Substitutions in a minibinder for an AraC-type ligand-binding domain protein

A tryptophan, the first of a pair ending the target chain, marks one edge of the binding site, which also takes in a helix and residues near the chain's start. The target is an AraC-type transcription regulator ligand-binding domain-containing protein from Botryosphaeriaceae, possibly just one domain of it.

Target sequence: MADAPAAHEPEFHRFEPTSDTPNSVMPVLVYRNAFSTTMPIGEVRNILHTNRWLPDPIAETNKTPLFQSTTHELHAVVRGRCQLLVGGTQYGPPPGMMIYLSAGDMVVYPAGVSHCVVNSENFEFITFRPERSNKRDNVEPRAFSPKEMKGLQKNISKVVCPKYDPLAGKEGPLVEIWRVATIQENIATSWW

Starting sequence of the 63-residue helical minibinder: DRAALEARMEPIFREIVEYRRAALASGAPEPFKAAVRRLLDEAFNLGASSGLMRELMKKYLGA

Backbone model:
């Protein structure tokens, strides 16, 4: 829409499958300055909960890459800063992408996309999953057999797309961006 | 402006059509798959909604 783009337009990054990481057709979304660094954590939780992103009771920093095959994840940075390795392992092939976050930012990882914190300073975050999603399964990237990889990709494709953008709600940018990704994949597989 | 947006989308969608023709002729779909992903991202970044994309894909590709 040419007149008034959404106030919280995220950056988005696509990751192709690698030999050890399924990744996703859905992009990773990075919302810069999603909320004030002075906002109480309870208010951040309330905003996200209103948009059907529910607190995940376990928030652990992982130094080695992990992905979920069962759910999408949202990490909101409440303090400090970090350097993320996303969509691949440190050595590849290909290696993952480095993404920097600071307090007030948040990132949404679709199911299948690996991520870890490789460097941080005074870093604190809180985590969320879409309502009614399955629990995290914390899968490590590795040399999966073709059959294992296809099974992971099948499970990842079944993870439901959220109905609500975490900040803008029902018609916000996550919903549109992930809907576009679905259209792209459907066309790419169906119309050649 | 909707009309201006559609005019900007036209060359993008015509390029997708040409990649599809090439893929059908060659039997090699990967250039078309890559082009669809790249060109629909470009359309989205220019302001096309997912709804407009579906309309234009139907118009240009008959889907």
């Amino acid at each position: 829409m040419a007149d008034a783009p959404a106030a919280h337009e995220p950056e988005f990054h696509r990751f192709e499958p690698t030999s050890d990481t399924p990744n996703s057709v859905m992009p990773v979304l990075v919302y810069r300055n999603a909320f004030s660094t002075t906002m109480p954590i309870g208010e951040v939780r309330n905003i996200l909960h209103t948009n059907r992103w529910l607190p995940d009771p376990i928030a652990e920093t992982n130094k080695t890459p992990l992905f979920q095959s069962t759910t999408h994840e949202l990490h909101a940075v409440v303090r400090g800063r970090c350097q993320l390795l996303v969509g691949g392992t440190q050595y590849g092939p290909p290696p993952g992408m480095m993404i920097y976050l600071s307090a007030g930012d948040m990132v949404v990882y679709p199911a299948g996309v690996s991520h870890c914190v490789v460097n941080s300073e005074n870093f604190e975050f809180i985590t969320f999953r879409p309502e009614r999603s399955n629990k995290r399964d914390n899968v490590e990237p590795r040399a999966f057999s073709p059959k294992e990889m296809k099974g992971l990709q099948k499970n990842i494709s079944k993870v439901v797309c959220p109905k609500y953008d975490p900040l803008a709600g029902k018609e916000g940018p996550l919903v549109e961006i992930w809907r576009v990704a679905t259209i792209q994949e459907n066309i790419a597989t169906s119309w050649w | 402006d909707r009309a201006a947006l559609e005019a900007r989308m036209e060359p993008i969608f015509r390029e997708i059509v040409e990649y599809r023709r090439a893929a059908l002729a060659s039997g090699a779909p990967e250039p078309f798959k890559a082009a669809v992903r790249r060109l629909l991202d470009e359309a989205f970044n220019l302001g096309a909604s997912s709804g407009l994309m579906r309309e234009l894909m139907k118009k240009y590709l008959g889907a």

Every structure and outcome here is computed, by comparing predicted complexes, rather than measured. Each step alters the parent sequence, meaning the best binder so far.

1. Ser49His changes a binder loop residue that only grazes the target's Glu176. Which is predicted to bind more tightly, variant or parent? Result: The variant, by a wide margin, and it becomes the parent sequence. His49 hydrogen-bonds to target Glu9 and rests against Ile177. The binder also shifts, bringing its Lys33 and Val36 onto target Trp192, so the gain may reflect the new placement as well as histidine's longer reach.

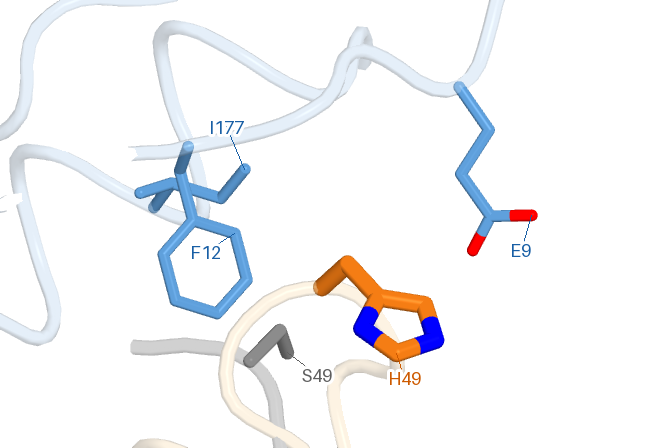
Ser49His near target Glu9, Phe12 and Ile177, with the old binder overlaid on the new pose, the old side chain gray, the new one orange and target residues blue. Throughout, dashed lines are the polar contacts of just the one model drawn; the description keeps to bonds found in a majority of the models.

2. Phe44Val alters a residue in the binder's second helix that nestles among target Phe12, Arg14, Pro27, Val180, Ala181 and Gln184. What is the predicted verdict? Result: Strongly detrimental, so Phe44 stays. No reliable bound arrangement emerges. Valine is probably too short to fill this pocket.

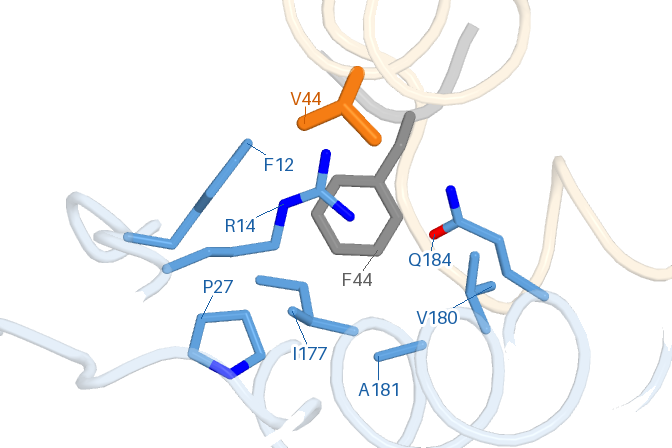
Phe44Val, overlaid on the parent's pose, among target Phe12, Arg14, Pro27 and Val180.

3. Phe32Met replaces a ring in the second helix that leans on target Trp192. How is binding expected to compare with the parent's? Result: Likely improved, and Met32 is carried forward. The methionine has no lasting contact with the target, so the contacts do not explain the gain.

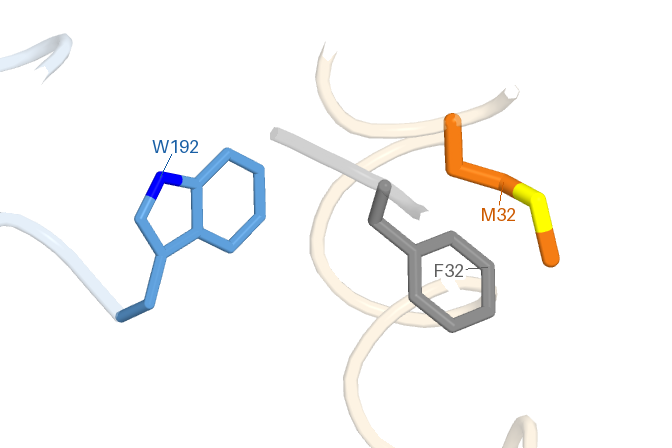
Phe32Met beside target Trp192.

4. Glu6Arg, Ala28Asp and Ala48Phe come together. Binder Glu6, in the first helix, and Ala28, in a loop, have no regular target partner, while loop residue Ala48 brushes target Phe12, Glu176, Ile177 and Val180. Is affinity expected to rise? Result: No; a large decrease is expected, and the parent stands. The variant cannot be placed with confidence, and this step cannot show which substitution is responsible.

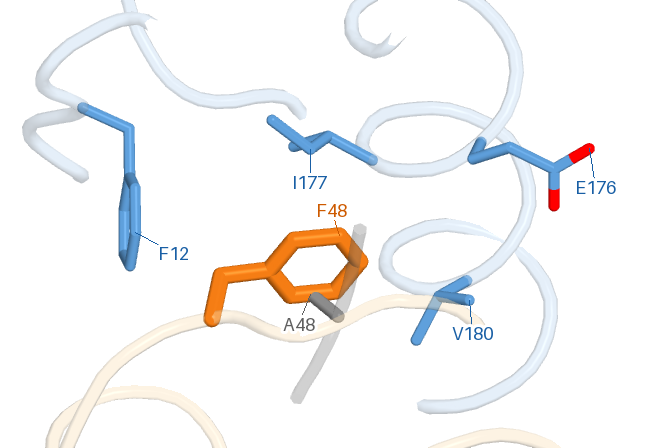
Ala48Phe near target Phe12, Glu176, Ile177 and Val180.

5. Ala48Phe now comes alone, enlarging the alanine that skims that same target patch. Does variant or parent have the tighter predicted binding? Result: The parent, by far, and it is retained. Phe48 settles against the patch, but binder Met57 leaves target Val180, and binder Leu61 loses a backbone hydrogen bond to target Trp191. In this sequence, fitting the ring may unseat the third helix.

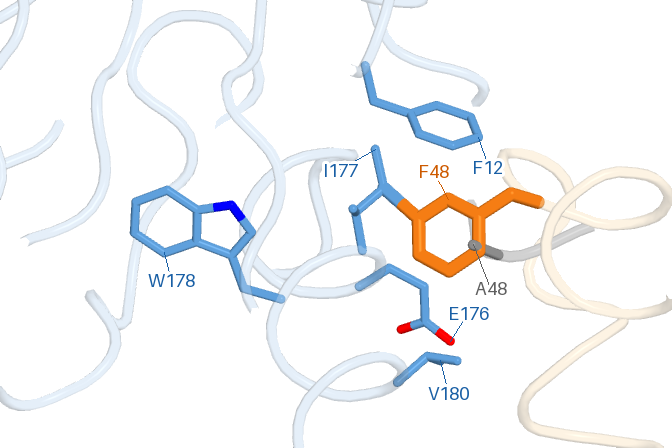
Ala48Phe with target Phe12, Glu176, Ile177, Trp178 and Val180.

6. Asn45Asp puts a negative charge on a second-helix residue in faint contact with target Phe12 and Arg14. What is the computed verdict? Result: Neutral, so Asn45 remains. Asp45 forms a salt bridge with Arg14, but binder Asp41 already pairs with that arginine, so a second acid may add little.

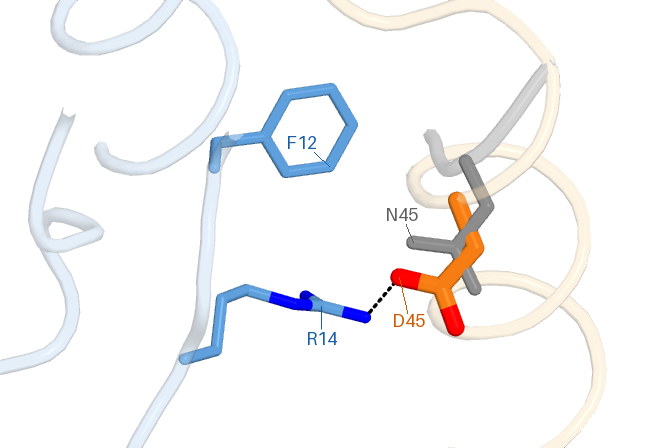
Asn45Asp beside target Phe12 and Arg14.

7. Ala43Leu, Ala48Phe and Met57Ala are combined. Binder Ala43, in the second helix, makes no persistent contact; Ala48 lightly meets the patch around target Ile177; and Met57, in the third helix, lies against target Val180, Ile183 and Ile187. What binding outcome is expected? Result: Likely much improved, and all three enter the parent sequence. Phe48 covers target Phe12, Glu176, Ile177 and Val180, Leu43 grazes Gln184, and Ala57 keeps only Ile187. Binder Arg37 and Leu40 gain contact with target Ala188, while His49 lets go of target Glu9. Since Ala48Phe alone fares poorly, one or both companions probably help accommodate the ring.

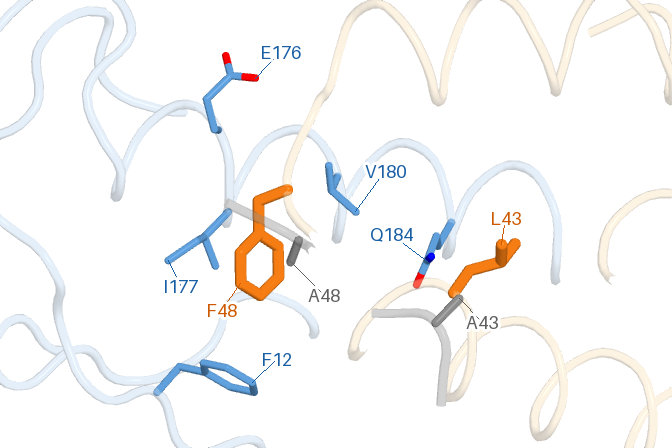
Ala48Phe and Ala43Leu with target Phe12, Glu176, Ile177, Val180 and Gln184.

8. Lys33Leu removes the charge from a second-helix residue lying against target Trp192. Should this raise predicted affinity? Result: No; a steep drop is expected, and Lys33 stays. No dependable complex is predicted. A long, flexible, positive side chain may suit the tryptophan ring and its surroundings better than an uncharged hydrophobic one.

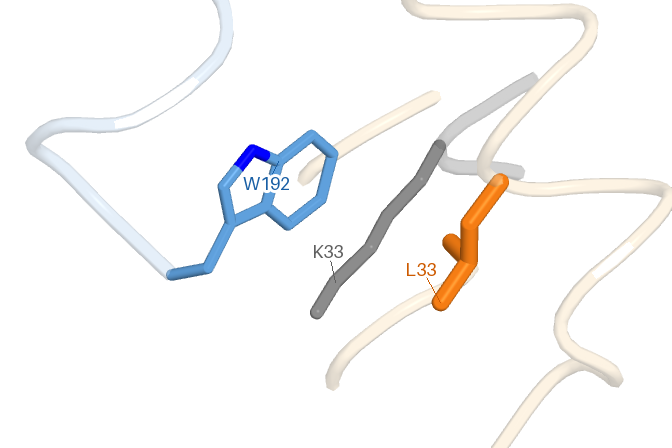
Lys33Leu, overlaid on the parent's pose, beside target Trp192.

9. Phe44Tyr adds a hydroxyl to the binder ring enclosed by target Phe12, Arg14, Pro27, Val180, Ala181 and Gln184. Which is modelled as the tighter binder? Result: The parent, by a long way, so it stays. The variant's position on the target is uncertain. This largely nonpolar pocket may offer neither room nor a suitable partner for the hydroxyl.

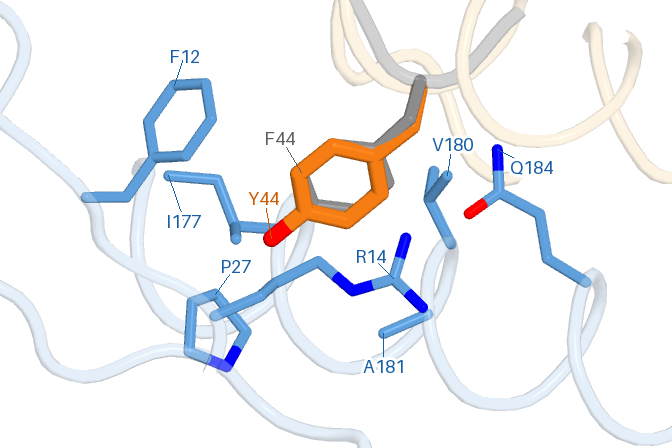
Phe44Tyr among target Phe12, Arg14, Pro27, Ala181 and Gln184.

10. Lys33Trp puts a large aromatic group where the binder's lysine meets target Trp192. What verdict does the prediction give? Result: Strongly detrimental, and it is not kept. Trp33 touches both target Trp191 and Trp192, but binder Arg37 loses target Ala188. As with leucine, extra hydrophobic surface apparently cannot replace lysine's charge or flexibility.

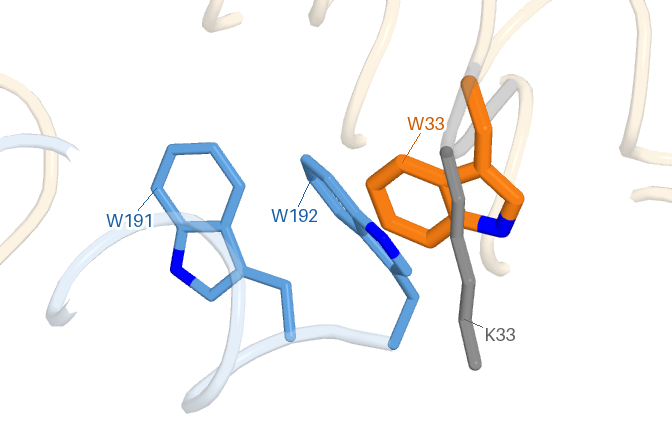
Lys33Trp beside target Trp191 and Trp192.

11. Phe48Tyr adds a hydroxyl to the binder loop ring covering target Phe12, Glu176, Ile177 and Val180. What is expected of binding? Result: Likely impaired, so Phe48 remains. Tyr48 hydrogen-bonds to target Glu9 and reaches Pro173, but gives up Phe12. The new bond may not repay the lost contact between aromatic rings.

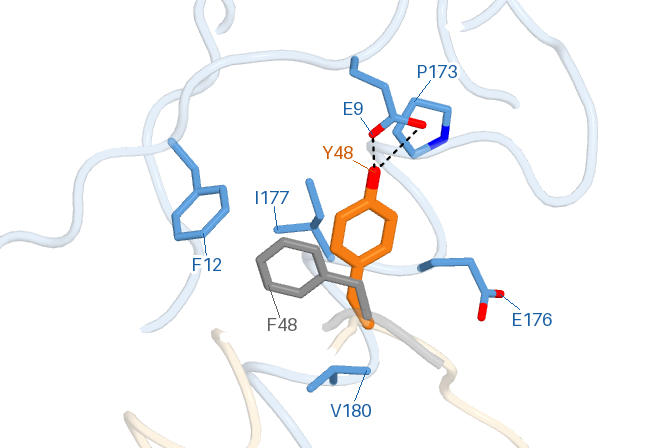
Phe48Tyr with target Glu9, Phe12, Pro173 and Ile177.

12. Phe48Ala takes the ring off that same patch, restoring the binder's original residue. Is higher affinity expected? Result: No; a large decrease is expected, and the parent is unchanged. Ala48 holds only target Ile177, and binder Ala57 loses target Ile187. This isolates the ring's value alongside Leu43 and Ala57, where it probably buries surface that alanine leaves open.

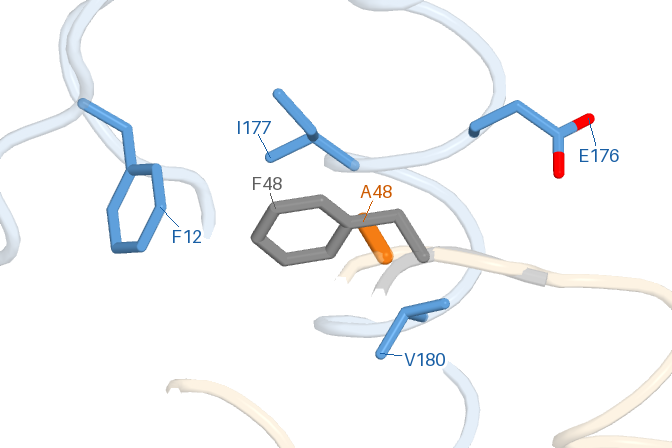
Phe48Ala near target Phe12, Glu176, Ile177 and Val180.

13. Leu43Thr puts a smaller, polar residue at a binder position that just reaches target Gln184. Which should bind more tightly in the prediction? Result: The parent, by a large margin, so Leu43 is kept. The variant has no well-defined placement. So light a contact hardly explains the loss; leucine may instead brace the binder's helices, and threonine is also a poorer helix former.

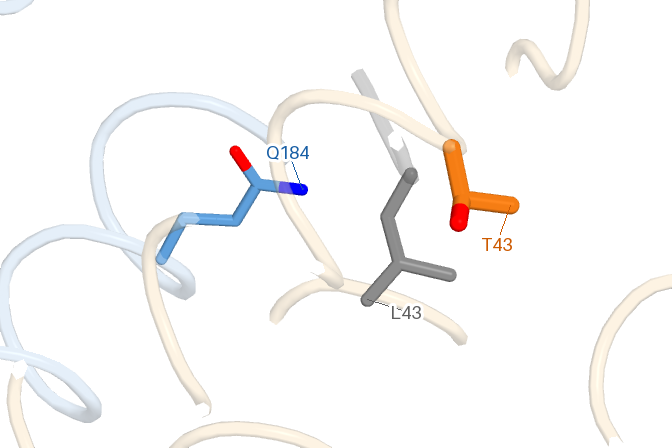
Leu43Thr, overlaid on the parent's pose, near target Gln184.

14. Lys33Leu, Arg37Lys and Arg54Ala change three basic binder residues. Lys33 meets target Trp192; Arg37, in the second helix, forms a salt bridge with target Glu185 and touches Ala188; and Arg54, in the third, rests on target Ile183. What is the predicted verdict? Result: Strongly detrimental, and none is kept. No trustworthy pose emerges. Lys33Leu is very damaging alone, so the cost of the other two is unknown.

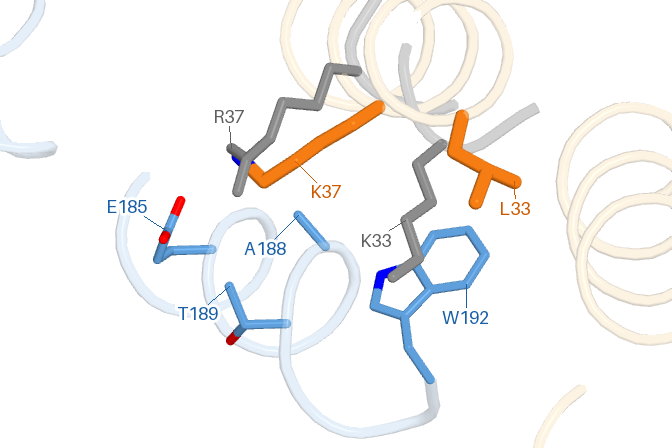
Arg37Lys and Lys33Leu, overlaid on the parent's pose, with target Glu185, Ala188, Thr189 and Trp192.

15. Arg20Glu, Arg37Lys and Phe44Tyr are made together. Binder Arg20, in the first helix, lies against target Trp191, Arg37 pairs with target Glu185, and Phe44 fills the pocket beside target Phe12. How is binding expected to change? Result: Likely much impaired, and the parent stands. The bound arrangement is again unresolved. Phe44Tyr could account for this by itself, so the arginine substitutions cannot be judged.

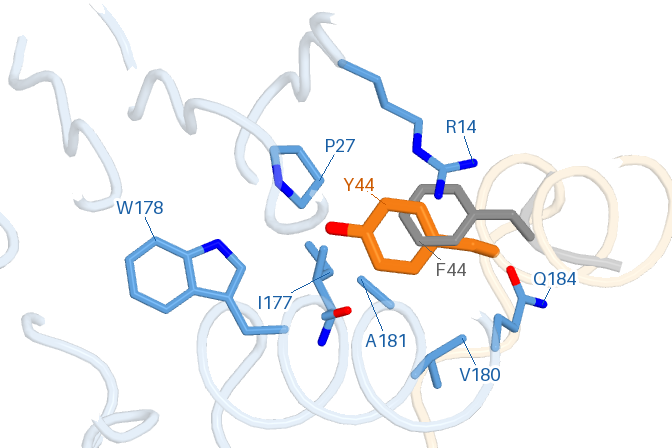
Phe44Tyr, overlaid on the parent's pose, among target Arg14, Pro27, Val180 and Gln184.

The best design overall comes from step 7. It carries Phe32Met, Ala43Leu, Ala48Phe, Ser49His and Met57Ala, has a confidently modelled interface, and is predicted to bind far better than the start.

Final sequence: DRAALEARMEPIFREIVEYRRAALASGAPEPMKAAVRRLLDELFNLGFHSGLMRELAKKYLGA

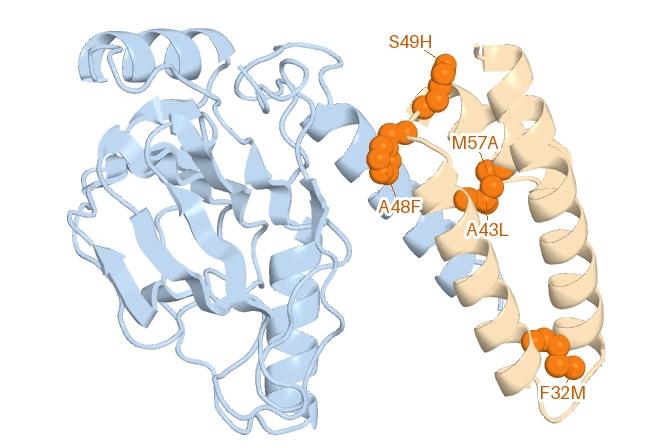
The whole final complex, with the target pale blue, the binder pale orange and side chains that differ from the start as orange spheres.

What does this target want from a binder? The predictions favor phenylalanines at binder positions 44 and 48, both against target Phe12 and Val180, though Phe48 helps only in the sequence that also has Leu43 and Ala57. They favor lysine at 33 against target Trp192, histidine over serine at 49 and, for unclear reasons, methionine over phenylalanine at 32.

The modelled interface also includes binder Leu40 on the target helix, Arg20 on target Trp191, and salt bridges from binder Arg37 and Asp41 to target Glu185 and Arg14, although none of these is tested alone. The predictions argue against shrinking either phenylalanine or giving it a hydroxyl, against leucine or tryptophan at 33, and against threonine at 43.